The target is the anaerobic ribonucleoside-triphosphate reductase-activating protein of Escherichia coli O157:H7. Its binding site centres on a strand and loop near the N-terminus, together with neighbouring strands, loops and helices.

Target sequence: MNYHQYYPVDIVNGPGTRCTLFVSGCVHECPGCYNKSTWRVNSGQPFTKAMEDQIINDLNDTRIKRQGISLSGGDPLHPQNVPDILKLVQRIRAECPGKDIWVWTGYKLDELNAAQMQVVDLINVLVDGKFVQDLKDPSLIWRGSSNQVVHHLR

Starting design, an 87-residue minibinder with three helices: SEEERKEDIRELIEKYRRDYRAAIRRGDYYMASKIERVIKILEMFLKGGKPSWLSDEDIEEYLKGGREEIKKLKREERERRRRKRRQ

Backbone model:
Amino acid sequence: MNYHQYYPVDIVNGPGTRCTLFVSGCVHECPGCYNKSTWRVNSGQPFTKAMEDQIINDLNDTRIKRQGISLSGGDPLHPQNVPDILKLVQRIRAECPGKDIWVWTGYKLDELNAAQMQVVDLINVLVDGKFVQDLKDPSLIWRGSSNQVVHHLR
Amino acid sequence: SEEERKEDIRELIEKYRRDYRAAIRRGDYYMASKIERVIKILEMFLKGGKPSWLSDEDIEEYLKGGREEIKKLKREERERRRRKRRQ
């Protein structure tokens, strides 16, 4: 898996102060959305063991308390991202007690396959639905466009 | 102090503006939209406002983390420059 950006502290992609990871790779082919840089799973930089360790360390940092982590960017549930995302989420559940996990995906909850649902079964909130540029609304809380839905799973 | 707090916020805004431009250059309009939202919220902080869903405690934790992240990035840049001079 690759990622474009990691923000060790963030306040806009979910509640409280959070870690936020923007992964690479997207399979969503919406009309007028031919952004090939977001479709390429090999764009950005490699998601290394060191990057994963940094996330765990940041989530457990008692000097700067985070409520949890947000996984966004391209699509964390892209089939090529799922193995690394599942491993990360499993590790957070094992090593970061009390931290929530929020995931943004362009898929709809009802179209997810068994492998994607393994990730969903370990997270608190799924924001599903494609980003639609014409429906962009900067005033929305935790959504980029008005077609997206926030699912509080657990 | 309040002036130091405002300067920390301005520095964070500038960092996010660079990230925004990078996202636009690669055509990542979804990430650009999310970064734009961060910048708008930080601009609210400079004016003494905040979104209703953020507590003062969350904001102070965020700014504390943001200052540490800026310090870390500046240290990493100084280390990179020192290595280049030695080569």

Every verdict on binding here is computed from predicted structures, and nothing is measured. Each variant is made from and compared with the reference, the best design so far, and its changes carry forward only if it becomes the new reference. Residues are the binder's unless marked as the target's.

Lys34Met/Lys64Phe replaces Lys34 in helix 2, which hydrogen-bonds to target Asn13, and Lys64 in helix 3, which bonds to the backbone of target Arg63. When these changes are introduced, the predicted complex is weaker. Met34 rests against target Tyr7 and Phe22, and Phe64 against target Arg63 and Ile64. These contacts may not repay the hydrogen bonds lost here and from Asp19 and Arg26.

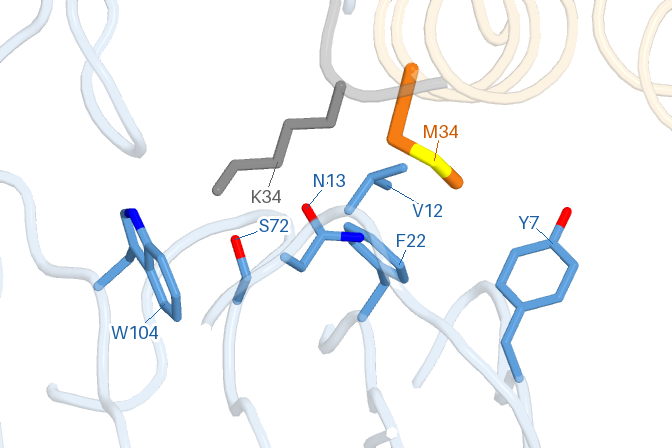
Lys34Met, with the old side chain gray, the new one orange, and target residues including Tyr7, Asn13 and Phe22 blue. Here and below, any dashes link polar atoms that lie close in one sampled model; the discussion ignores those that don't recur across predictions.

Tyr62Phe removes the hydroxyl from a helix 3 ring lying against target Val9, Asp10 and Ile11. Predicted affinity probably rises, and this becomes the reference. Phe62 keeps the same neighbours, suggesting that this largely nonpolar spot suits a ring with no polar group to bury.

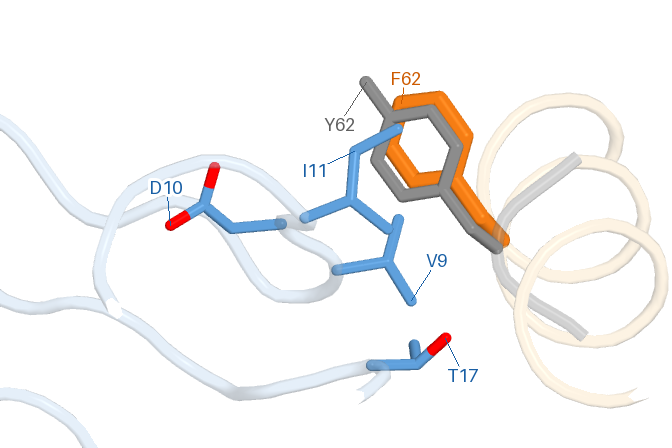
Tyr62Phe beside target Val9, Asp10 and Ile11.

Tyr29Asp/Lys34Arg/Val38Asp alters helix 2 residues that touch target Tyr34, Asn13 and Val12, respectively. With these in place, the modelled binder appears to fall far short of the reference. Arg34 forms a salt bridge with target Asp10, but Asp38 brings a like charge close to that same residue, and Asp29 makes little contact. Repulsion and lost nonpolar packing are plausible causes.

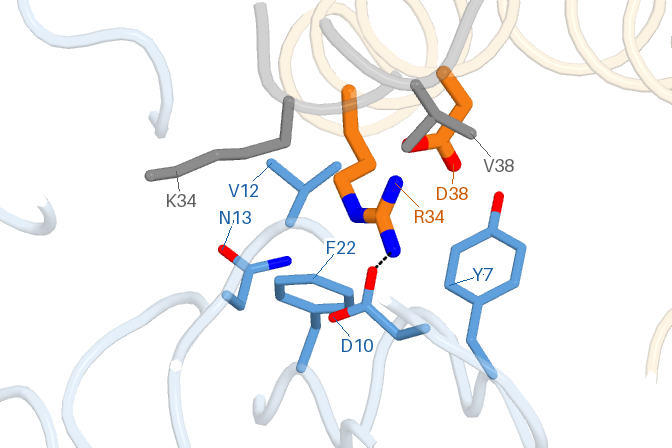
Lys34Arg and Val38Asp near target Asp10, Val12 and Asn13.

Arg25Asp/Trp53Tyr/Asp58Asn changes a helix 1 residue with no lasting target contact, a loop residue against target Trp142, and a helix 3 residue beside target Gly16 and Thr17. It leaves the predicted hold slightly tighter and becomes the reference. Tyr53 stays against target Trp142 and adds a hydrogen bond to the backbone of target Ile11, while contacts at the other positions are unchanged. That bond may help, though its effect is not isolated.

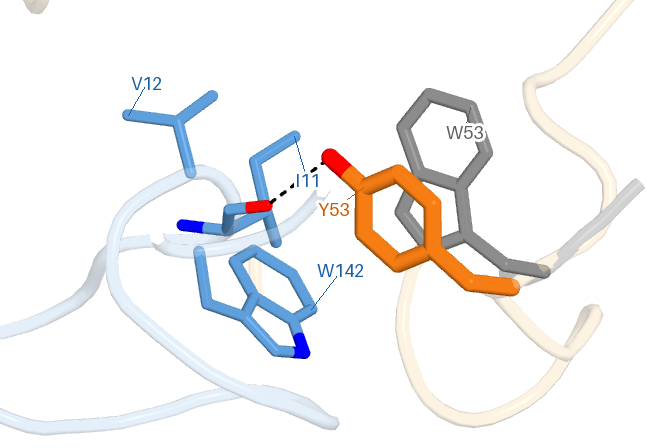
Trp53Tyr with target Ile11, Val12 and Trp142.

Tyr53Met replaces the loop tyrosine that links target Ile11 and Trp142. With it in place, the binder is predicted to roughly match the reference. Met53 still meets target Trp142 but lacks the hydrogen bond, which therefore seems dispensable.

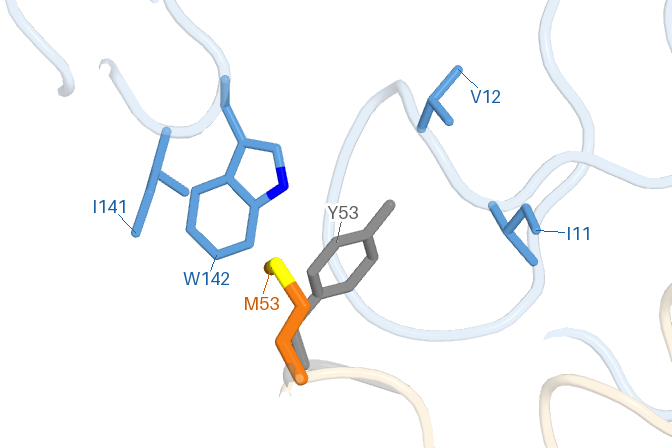
Tyr53Met near target Ile11, Ile141 and Trp142.

The binder is altered along helix 3 by Asn58Asp/Glu69Tyr/Lys72Arg, where Asn58 meets target Gly16 and Thr17, Glu69 touches target Pro8, and Lys72 grazes target Gln54. Its computed grip stays about as it was. Asp58 keeps the old contacts, Tyr69 adds target Gln5 and Tyr7, and Arg72 forms a salt bridge with the target's own Asp58. The added contacts do not explain the level result.

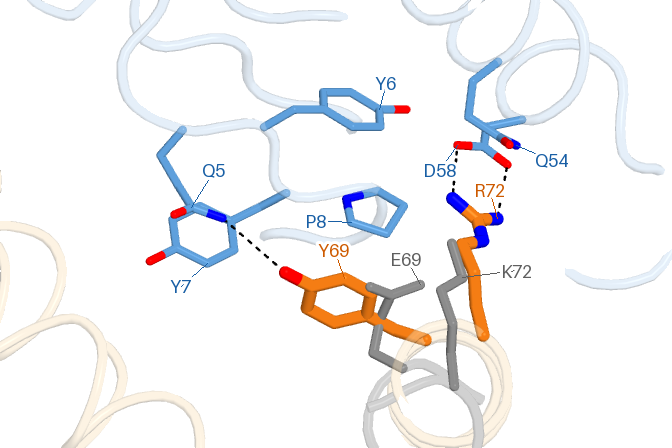
Glu69Tyr and Lys72Arg with target Gln5, Tyr7, Pro8, Gln54 and Asp58.

Tyr30Phe alters a helix 2 ring that lies against target Phe22 and Gly73 and hydrogen-bonds to target Ser72. When it is introduced, the predicted complex is about as tight as before. Phe30 loses that bond but contacts target Phe22, Tyr34 and Asn35, which may compensate.

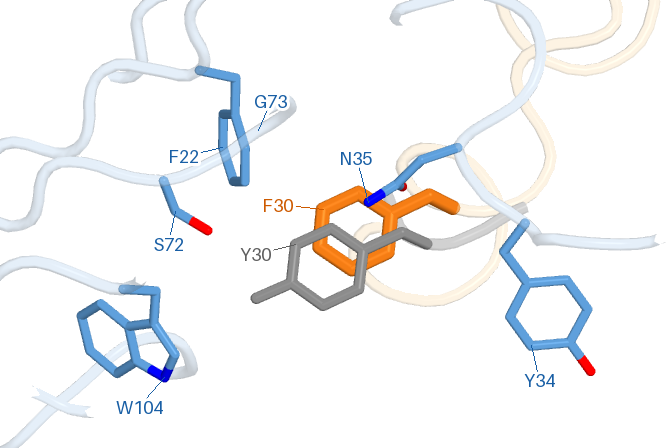
Tyr30Phe among target Phe22, Tyr34, Asn35 and Ser72.

Lys34Thr shortens a helix 2 side chain that touches target Asn13. Predicted affinity probably stays level with the reference. Thr34 meets target Phe22 instead, so a positive charge here appears unnecessary.

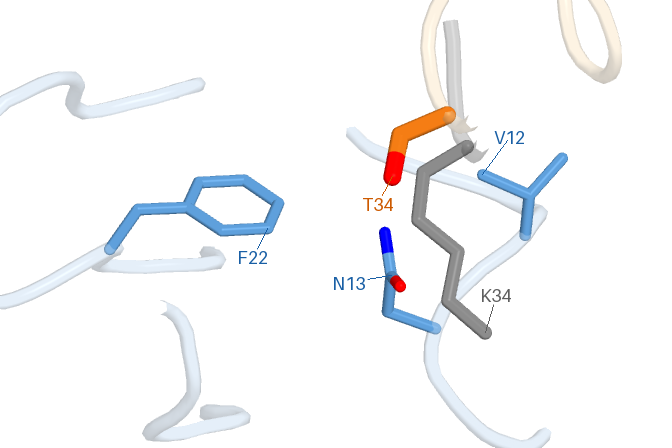
Lys34Thr beside target Val12, Asn13 and Phe22.

Lys64Asp reverses the charge of a helix 3 residue that bonds to the backbone of target Arg63 and leans on target Ile64. With this in place, the modelled binder appears to match the reference. Asp64 retains only the contact with target Ile64, suggesting that the lysine's hydrogen bond adds little alone.

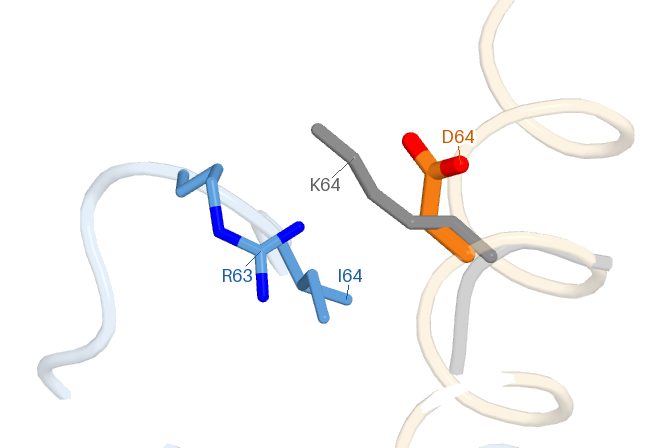
Lys64Asp next to target Arg63 and Ile64.

Met31Leu/Glu69Tyr changes a helix 2 residue against target Gln5 and Phe22 and a helix 3 residue against target Pro8. It leaves the predicted hold tighter and becomes the reference. Leu31 keeps the methionine's partners, Tyr69 spans target Tyr7 and Pro8, and Arg26 and Lys72 gain hydrogen bonds to target His4 and Gln54. The less flexible leucine may settle more readily, but this variant alone cannot separate the changes.

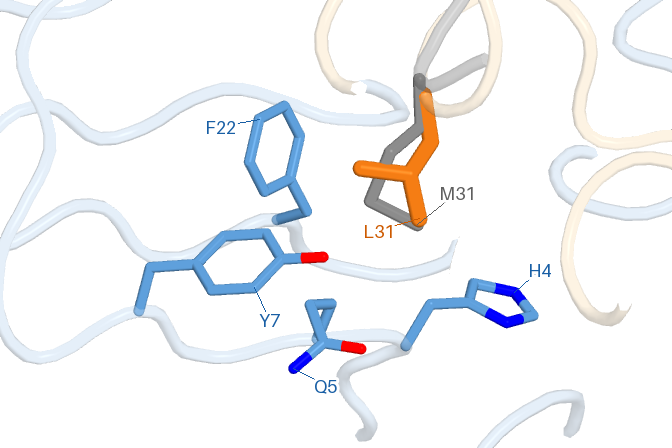
Met31Leu with target His4, Gln5, Tyr7 and Phe22.

Tyr29Asp/Tyr30Glu replaces adjacent helix 2 rings, the first contacting target Tyr34 and Asn35, the second target Phe22, Asn35, Ser72 and Gly73. With both acids in place, the binder is predicted to underperform the reference. Asp29 stays by target Tyr34 and Glu30 bonds to target Asn35, but Tyr30's other contacts vanish. Small charged groups probably cover this surface less well than rings.

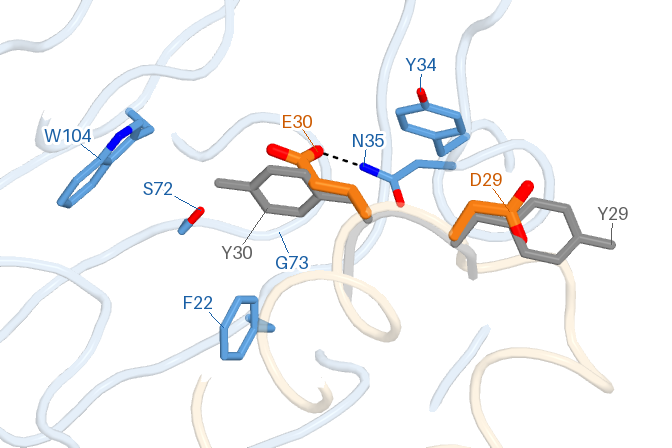
Tyr29Asp and Tyr30Glu near target Phe22, Tyr34, Asn35 and Ser72.

The binder is altered by Tyr16Asn/Val38Met/Tyr69Glu, one change per helix, where both tyrosines touch target Tyr7 and the valine touches target Val12. Its computed grip is essentially unchanged. Asn16 scarcely reaches target Tyr7 and Glu69 keeps only target Pro8, while Met38 extends across target Asp10, Ile11 and Val12. Gains and losses may cancel, or each may be small.

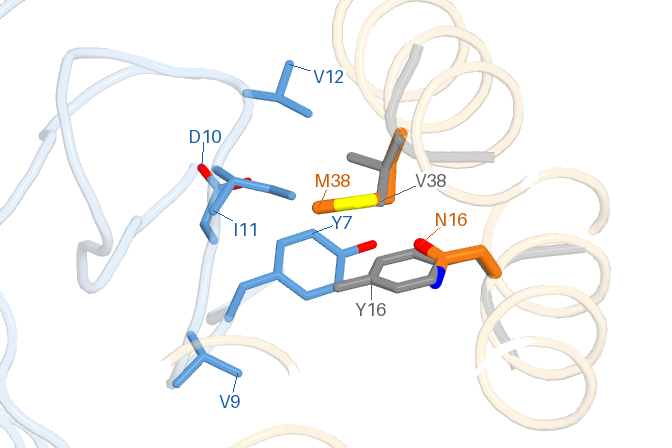
Val38Met and Tyr16Asn with target Tyr7, Asp10, Ile11 and Val12.

Tyr29Asp/Asn58Glu removes the ring against target Tyr34 and lengthens the residue beside target Gly16 and Thr17. When the pair is introduced, the predicted complex is weaker. Asp29 has no lasting contact, Glu58 only brushes its neighbours, and Tyr53 loses its bond to target Ile11. Disengagement at either position could be responsible.

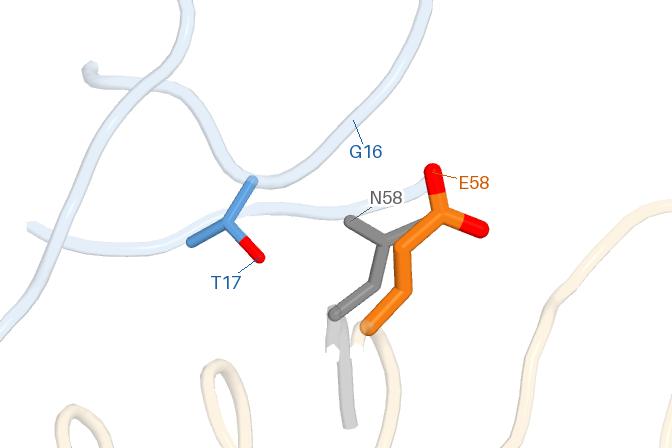
Asn58Glu beside target Gly16 and Thr17.

Tyr30Glu on its own replaces the ring that meets target Phe22, Ser72 and Gly73. Predicted affinity probably sinks slightly below the reference. Glu30 merely skims target Gly73 and Phe131. Since phenylalanine is tolerated here, the cost likely comes from losing the ring or adding charge, more than from losing the hydroxyl.

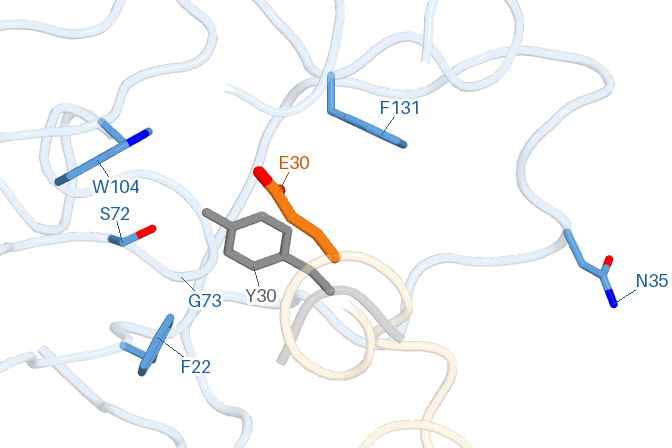
Tyr30Glu among target Phe22, Ser72, Gly73 and Phe131.

Ile41Ala/Tyr53Trp/Asn58Asp trims a helix 2 residue at the fringe of target Ile11 and Val12, and undoes the earlier changes beside target Trp142 and Gly16. With these in place, the modelled binder appears to underperform the reference. Ala41 hardly reaches target Val12, Trp53 touches target Ile11 and Ile141 without the tyrosine's hydrogen bond, and Asp58 keeps its contacts. Tyr30 also loses target Phe22 and Ser72, so the cost may lie in a broader shift.

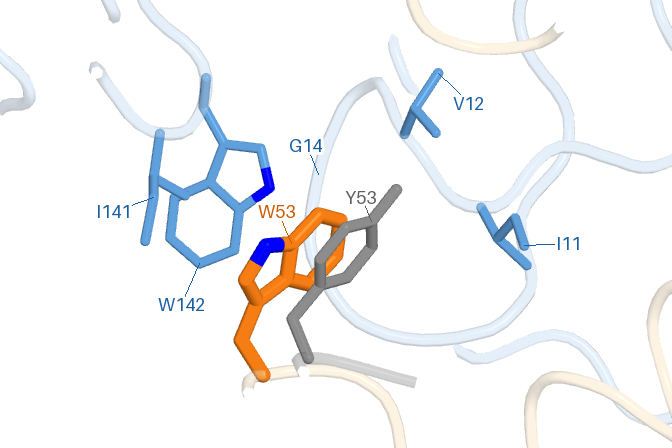
Tyr53Trp near target Ile11, Ile141 and Trp142.

Tyr16Trp/Leu31Ser/Asn58Val changes the residues against target Tyr7, target Gln5 and Phe22, and target Gly16 and Thr17, respectively. It leaves the predicted hold looser. Trp16 and Val58 keep their partners, whereas Ser31 retains only target Phe22, and neighbouring Tyr30 loses contacts. A small polar serine may fill the leucine's space poorly, though the other changes could contribute.

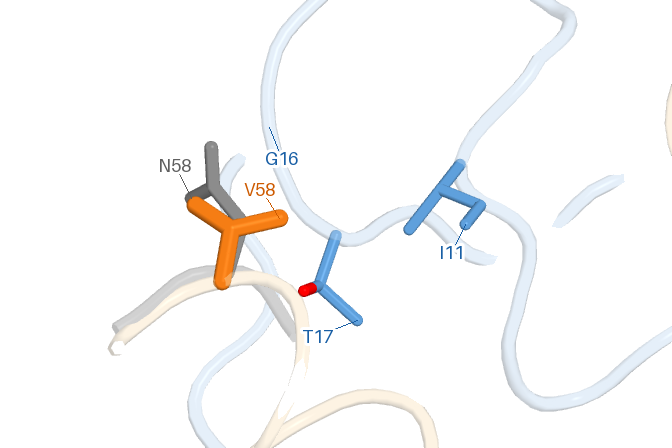
Asn58Val with target Ile11, Gly16 and Thr17.

Tyr69Glu removes the helix 3 ring lying across target Tyr7 and Pro8. With it in place, the binder is predicted to match the reference closely. Glu69 touches only target Pro8. Because this reversal costs little, the gain from Met31Leu/Glu69Tyr probably comes mainly from Leu31.

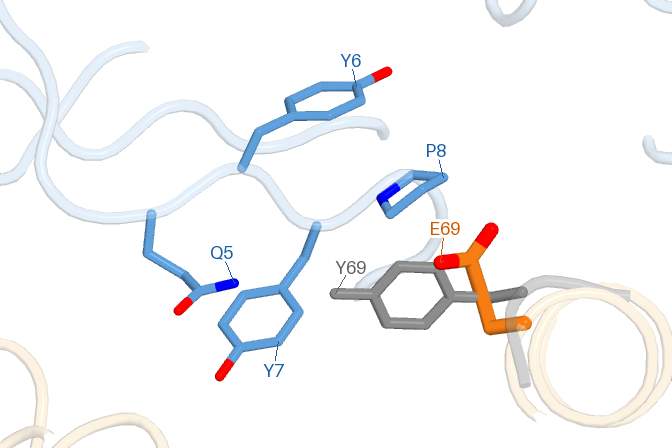
Tyr69Glu beside target Tyr7 and Pro8.

The binder is altered by Tyr16Trp/Arg37Trp, at a helix 1 contact with target Tyr7 and a helix 2 contact with target Val12. Its computed grip is thereby loosened. Both contacts persist and Trp37 also reaches target Trp142, but Leu31 loses target Gln5 and Glu61 loses packing against target Ile64 and Lys65. The added bulk may disturb the fit elsewhere.

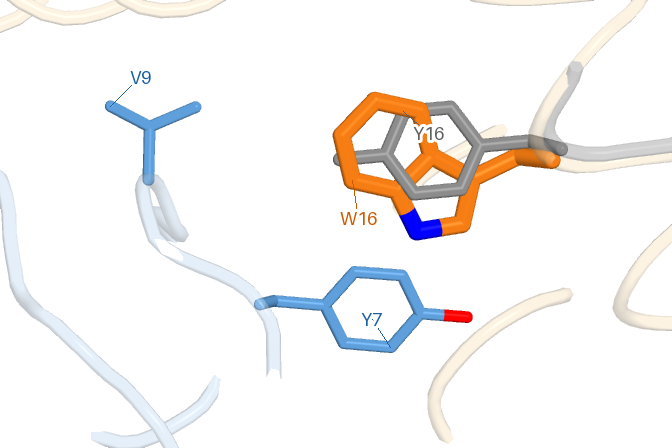
Tyr16Trp next to target Tyr7 and Val9.

The best design overall is the reference established by Met31Leu/Glu69Tyr. It carries Arg25Asp/Met31Leu/Trp53Tyr/Asp58Asn/Tyr62Phe/Glu69Tyr and is predicted to bind far better than the starting design, with a confidently modelled interface.

Final sequence: SEEERKEDIRELIEKYRRDYRAAIDRGDYYLASKIERVIKILEMFLKGGKPSYLSDENIEEFLKGGREYIKKLKREERERRRRKRRQ

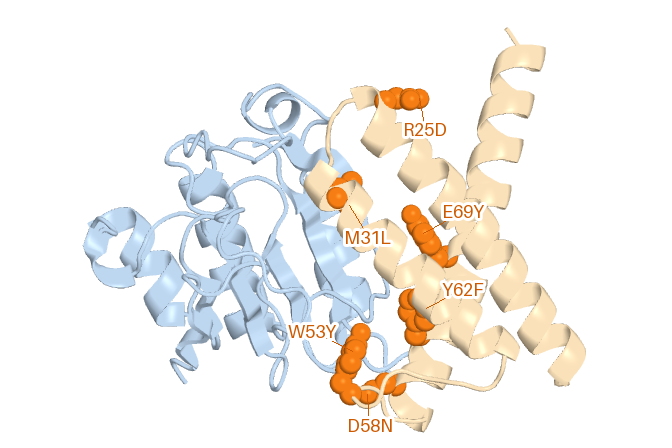
The whole final complex, with the target pale blue, the binder pale orange, and side chains that differ from the start as orange spheres.

For this target, the predictions favor nonpolar cover over two patches. On the target loop from Val9 to Val12, they prefer phenylalanine to tyrosine at binder position 62, supported by Val38, Phe45, Leu54 and either tyrosine or methionine at 53. Around target Phe22, they favor leucine at binder position 31 and an aromatic ring at 30, with Tyr29 against target Tyr34. Asparagine or aspartate at 58 keeps the binder against target Gly16 and Thr17, while binder positions 34, 64 and 69 tolerate threonine, aspartate and glutamate, respectively.

The predictions lean against glutamate at 30. On the less certain evidence of combined changes, they also disfavor aspartate at 29 or at 38 near target Asp10, serine at 31, glutamate at 58, alanine at 41, and tryptophan at 16 or 37. Overall, they reward a subtle refinement of existing nonpolar contacts more than added bulk or new salt bridges.